A helical minibinder against a MarR family regulator

The site on this MarR family winged helix-turn-helix transcriptional regulator from Micrococcaceae poses a problem of mixed chemistry. Its helices and loops present small and hydrophobic side chains alongside acidic and basic ones, and a 65-residue binder has to cover the nonpolar surface while accommodating the charges. All structures here are computed, and each change in binding is a model's judgment of a predicted interface rather than a measurement.

Target sequence: MEVIDRLSRASRLSSLGVQKDLRPHGLETWEFDVLVALRGSVAKSPLSPGSLASLCMVSPSAMTNRLNRLFVRGLIRRETDPENRRQQLISLTQEGIALVDVLVVHHEANLQKMLHGLTVPERLDLASLLGKFLRNNGLQAP

Starting binder: ERMTADEFMRLADKVFDAWVAAARAADDDDDDDDEESNPKYAELIPFYKHLFIILLRKYIESKKQ

This is the structural model for those sequences.
């Protein structure tokens, strides 16, 4: 009972804080996650949609839809993979990089406020317990 | 000594590599029926993501000076 109540309150606070930081830029949390993954690839190779789906822990079809929306907004570019012409490689545009860098500063500050009372090992333990909880209950849905 | 922007980005790059490795390992292990074989790989993905974001912020802020 107490655990479920605390989860509900924590989830609401986390969602409001994240949305508050992203809303002025017209972004959802999942769009930010994709942009962050691509930001990590800037000094490396462009990423495939499959690699992005794995990094963001979403299905390939969900990732395709997300990439289409980011492409329309001019935040990513697509190039045909020279080794697999059926696959695209994804990277950030200059505008995408600039937006991510602004959002990272705001997002990280909000995360620090929410977590500042927890050490890194405690954050890992909390994440592990929540992951176990979600797996045990998420498998009962669809 | 104070860390430079280049040092923050080098750490961020290493953490990004760990993020990629965790995602790859989690994909390889999800084919088994045993949920407890290697659940730690999937649980590490968001940790490395957040650590990458922290280091990226530090890189960005170190360039503002």

The binder meets the target with two helices. The first lays F16 and W19 over the target's V36, A37, G40 and L55, while the second runs from the target's M57 past D33 and V36 to V104, V105 and E108. Each step is made from, and compared with, the parent sequence, which is the best design up to that point.

Step 1, V20I + D27L + F52L, is predicted to bind far worse, and the model cannot place the binder reliably. In the parent, V20 grazes the target's L55, D27 hydrogen-bonds to S54, and F52 covers V36 and G40. Leucine can supply neither that hydrogen bond nor a flat ring to lie over a glycine. Either loss could matter, but the substitutions cannot be separated.

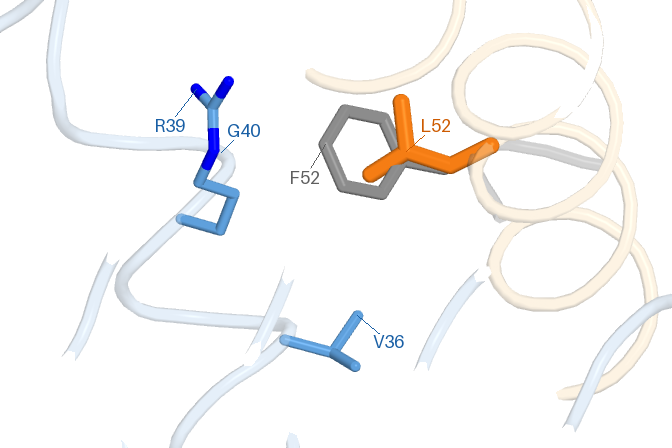
F52L near the target's V36, R39 and G40, with the variant overlaid on the parent's pose, the old side chain in gray, the new one in orange and target residues in blue. Throughout, dashed lines are the polar contacts of just the one model drawn; the description keeps to bonds found in a majority of the models.

Step 2, R57S, is computed to be favorable. The binder's R57 lies against the target's V105 and forms a salt bridge with E108. Serine gives up that bridge and touches V104 and E108, while the binder's E61 gains contact with V105. A smaller side chain may let this end of helix 2 settle closer, which could outweigh an exposed ion pair. R57S enters the parent sequence.

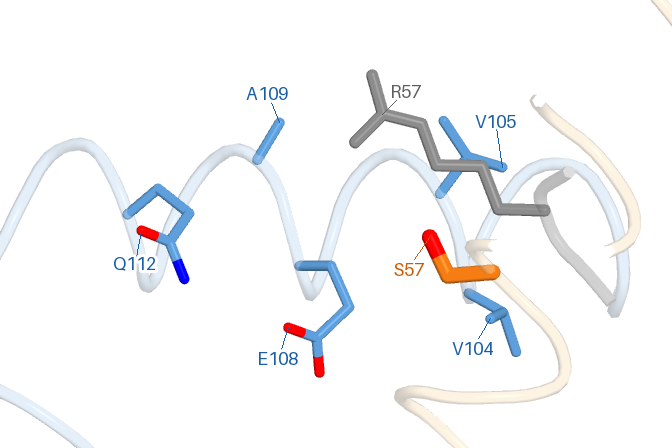
R57S beside the target's V104, V105 and E108.

Step 3, W19F, is predicted to bind much worse, with no dependable bound arrangement. The binder's tryptophan spans the target's V36, A37 and L55 and hydrogen-bonds to the L55 backbone. Phenylalanine is smaller and lacks the indole NH, so aromatic character alone appears insufficient. W19 stays.

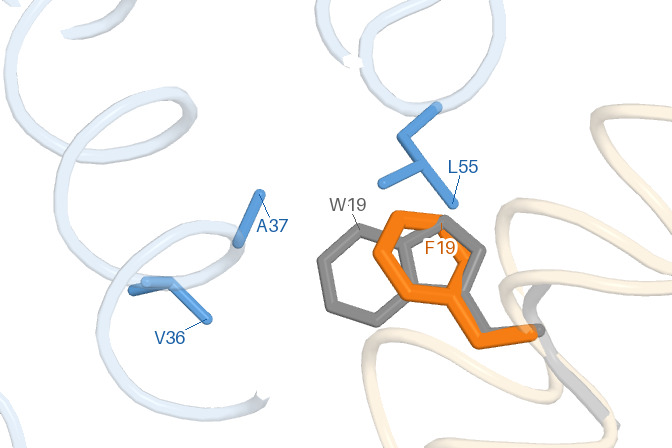
W19F overlaid on the parent's pose, with the target's V36, A37 and L55.

Step 4, D13N, leaves predicted binding about the same. Both the acid and the amide rest against the target's K44, suggesting that the charge here adds little. The pose shifts and the binder's I53 reaches the target's H107, but without net gain, and D13 is kept.

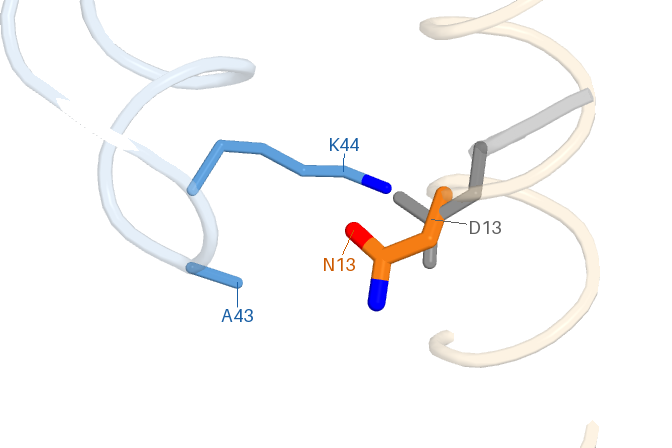
D13N next to the target's A43 and K44.

Step 5, E43A + P46L + E61D, is computed to be roughly neutral. Binder position 43 has no persistent partner before or after. Leucine at 46 makes fuller contact with the target's M57 than proline does, while the shorter aspartate at 61 nearly loses V105. These effects may cancel or may each be small. The parent is unchanged.

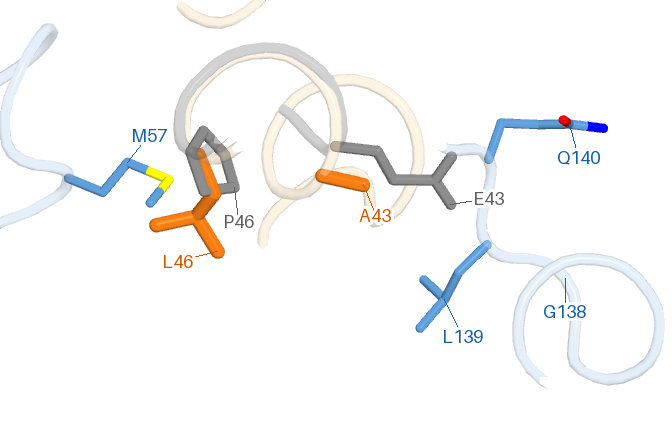
E43A and P46L, with the target's M57 and Q140.

Step 6, D27E, makes no appreciable difference to predicted binding. Glutamate keeps the hydrogen bond to the target's S54 and also leans against that residue. A carboxylate of either length can apparently accept from the serine, and D27 remains.

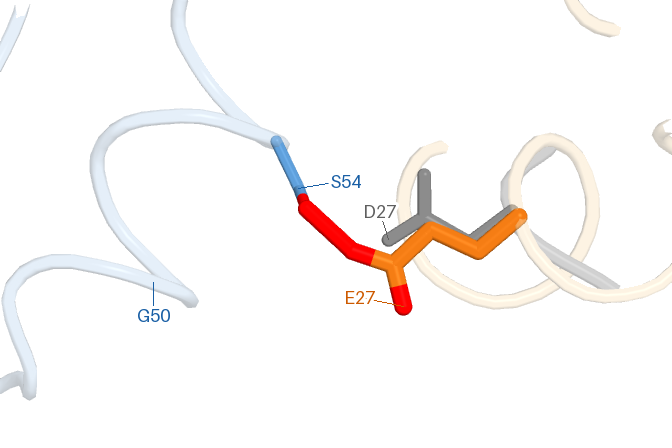
D27E near the target's G50 and S54.

Step 7, F16Y + I45R + I54K, is predicted to bind better. Y16 retains the phenylalanine's contacts with the target's A37, G40, S41 and K44 and adds a hydrogen bond to the A37 backbone. R45 touches M57, as isoleucine did, and adds a hydrogen bond to the S54 backbone. The binder's K54 lies against the target's E108, which I54 had only brushed, putting a positive charge near an acid. The binder's L44 and P46 also gain contact with the target's P142 and M57, respectively. Adding polar interactions while preserving nonpolar ones is a plausible explanation, though no single substitution can be credited. All three join the parent sequence.

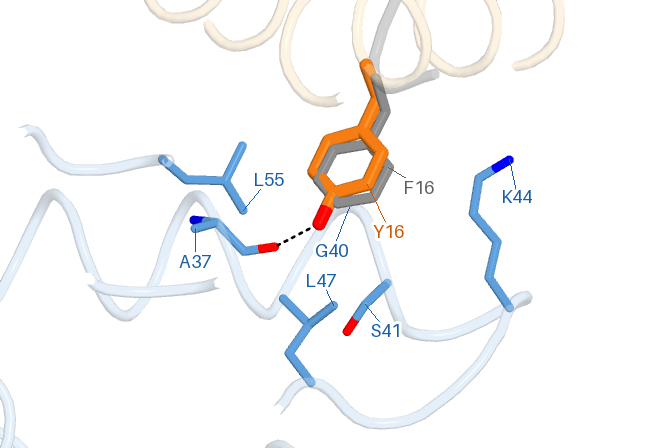
F16Y among the target's A37, G40, S41 and K44.

Step 8, F52Y + I53D + E61K, is computed to be strongly unfavorable, and the docking becomes uncertain. The parent's I53 nestles among the target's F32, V36, V104, H107 and E108. An aspartate there would bury a charge among hydrophobic groups and next to another acid, making it the leading suspect. However, the added hydroxyl at 52, by the target's V36 and G40, or the charge reversal at 61, by V105, could also contribute. None is kept.

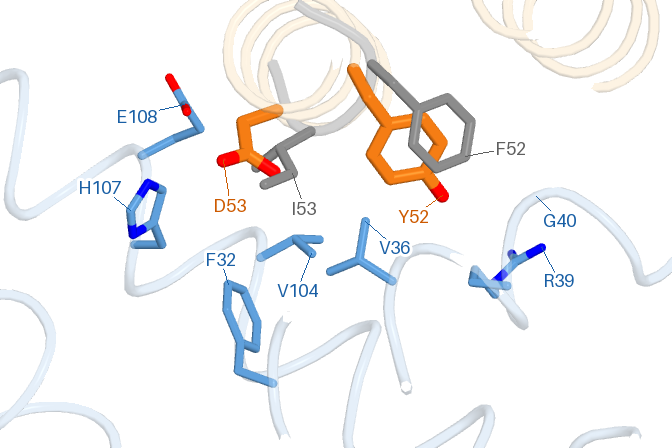
F52Y and I53D overlaid on the parent's pose, with the target's F32, V36, G40, V104, H107 and E108.

Step 9, F47Y, is predicted to bind about as well as the parent. Either ring rests on the target's P142, although the binder's L44 loses touch with that proline in the variant. The hydroxyl finds no evident partner, and F47 stays.

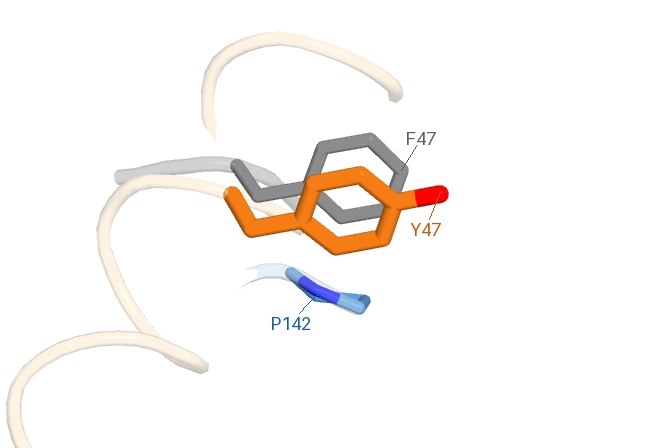
F47Y against the target's P142.

Step 10, K40Q + F47Y + H50R, also has little computed effect. The binder's contact from position 40 to the target's Q140 becomes marginal, Y47 still meets P142, and neither residue at 50 engages the target consistently. These positions seem peripheral, and the parent stands.

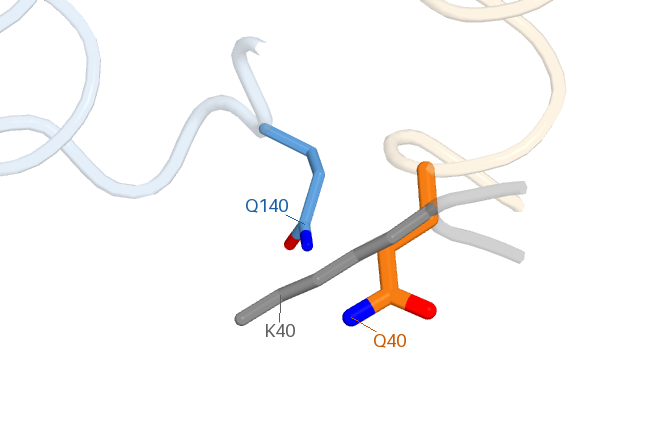
K40Q beside the target's Q140.

Step 11, I60L, is essentially neutral in the prediction. Both isomers contact the target's D101 and V105, so the branching of this aliphatic side chain seems unimportant. I60 is retained.

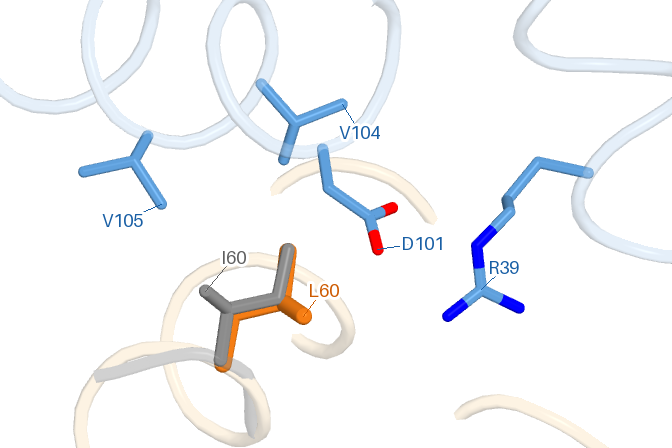
I60L near the target's D101, V104 and V105.

Step 12, E43D, leaves computed binding largely unchanged. Aspartate touches the target's M57, where glutamate had no lasting contact, and the binder's A42 reaches Q140. The added contacts bring no predicted benefit, perhaps because they lie at the rim, and E43 stays.

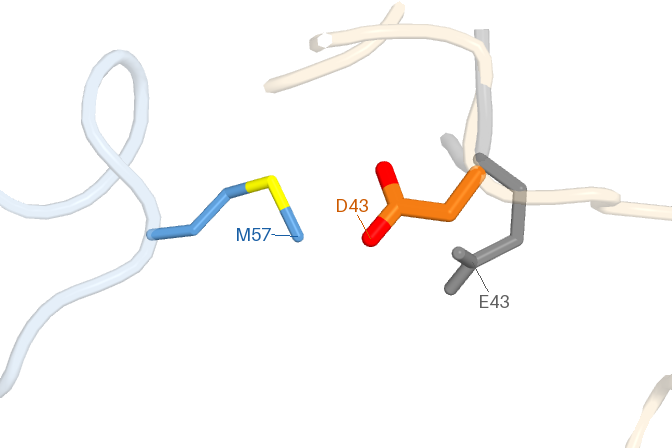
E43D beside the target's M57.

Step 13, L44M + R45I + I53V, is predicted to bind much like the parent. M44 lets go of the target's Q140 and P142. I45 keeps M57 but loses the hydrogen bond to the S54 backbone. V53 holds V36, V104 and E108 while no longer reaching F32 or H107. The contacts do not explain why these losses cost so little, but the result suggests that R45 is dispensable and that position 53 tolerates a smaller hydrophobic residue. The variant is not adopted.

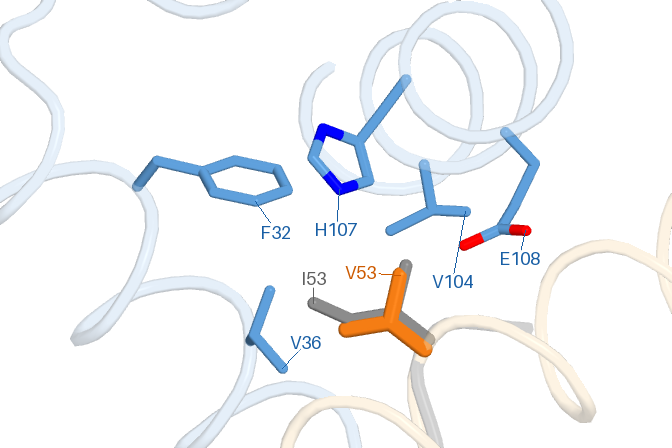
I53V among the target's F32, V36, V104, H107 and E108.

Step 14, K49T, is computed to be highly unfavorable, leaving the binder without a well-defined placement. The parent's K49 lies along the target's D33 and forms a salt bridge with it. Threonine is short and uncharged, and is also less suited to a helix. Unlike the ion pair given up with R57S, this one appears important, so K49 stays.

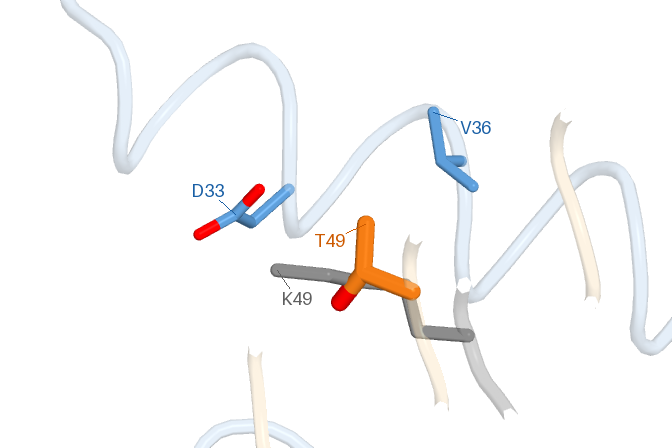
K49T near the target's D33 and V36.

Step 15, Y16F + R45E + E61W, is predicted to bind far worse, with no trustworthy model of the complex. Y16F removes the hydrogen bond to the target's A37 backbone, but earlier parents dock with phenylalanine there. Suspicion therefore falls more on R45E, which replaces a donor to the S54 backbone with a negative charge near M57, or on E61W, which brings a bulky ring to V105. The parent is kept.

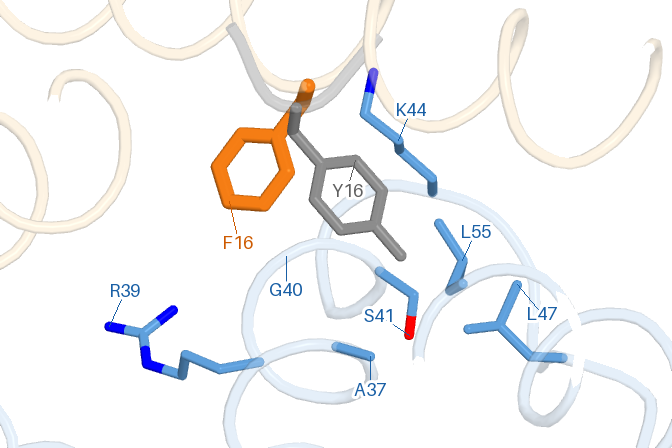
Y16F overlaid on the parent's pose, with the target's A37, G40, S41 and K44.

Step 16, K40Q, produces no clear change in predicted binding. Lysine and glutamine both lie against the target's Q140, so this loop contact does not seem to need a charge. K40 remains.

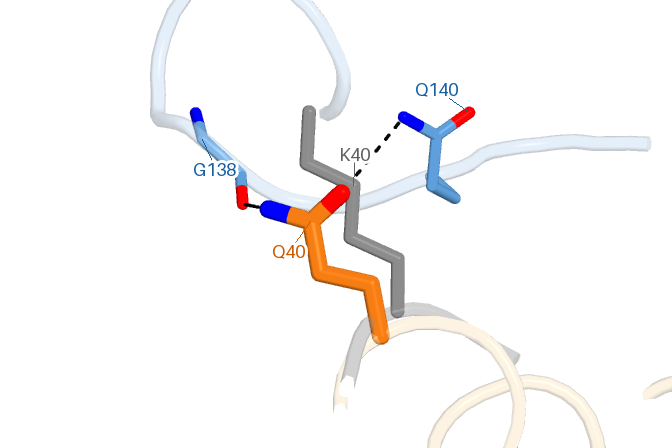
K40Q near the target's G138 and Q140.

The best design is the one from step 7, carrying F16Y + I45R + I54K + R57S. It is predicted to bind far better than the starting binder, and its interface is modelled with confidence.

Final binder: ERMTADEFMRLADKVYDAWVAAARAADDDDDDDDEESNPKYAELRPFYKHLFIKLLSKYIESKKQ

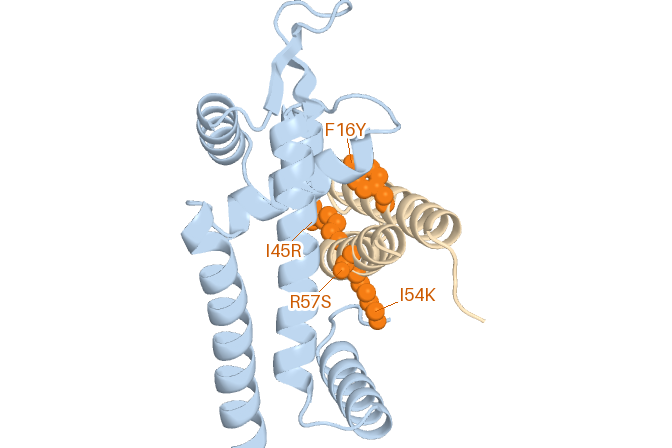
The final complex, with the target in pale blue, the binder in pale orange and the side chains that differ from the start as orange spheres.

The predictions favor a binder anchored by W19, which covers the target's V36, A37 and L55 and bonds to its backbone, and by K49, which pairs with the target's D33. Single substitutions give direct support to both, and to a small serine in place of arginine at binder position 57, facing the target's V104 and E108. Evidence from grouped substitutions favors an aromatic ring at 16, possibly best as tyrosine, phenylalanine at 52 over the target's V36 and G40, and isoleucine or valine at 53. The basic residues at 45 and 54 belong to a favorable combination, but their separate value is unproven. Binder position 27 takes either acid and 60 takes isoleucine or leucine, while 13, 40, 43 and 47 tolerate conservative changes.

The predictions argue most clearly against shrinking W19 or replacing K49 with a short neutral residue. Less certainly, since each was tried only in a group, they warn against leucine at 27, leucine or tyrosine at 52, an acid at 45 or 53, and lysine or tryptophan at 61.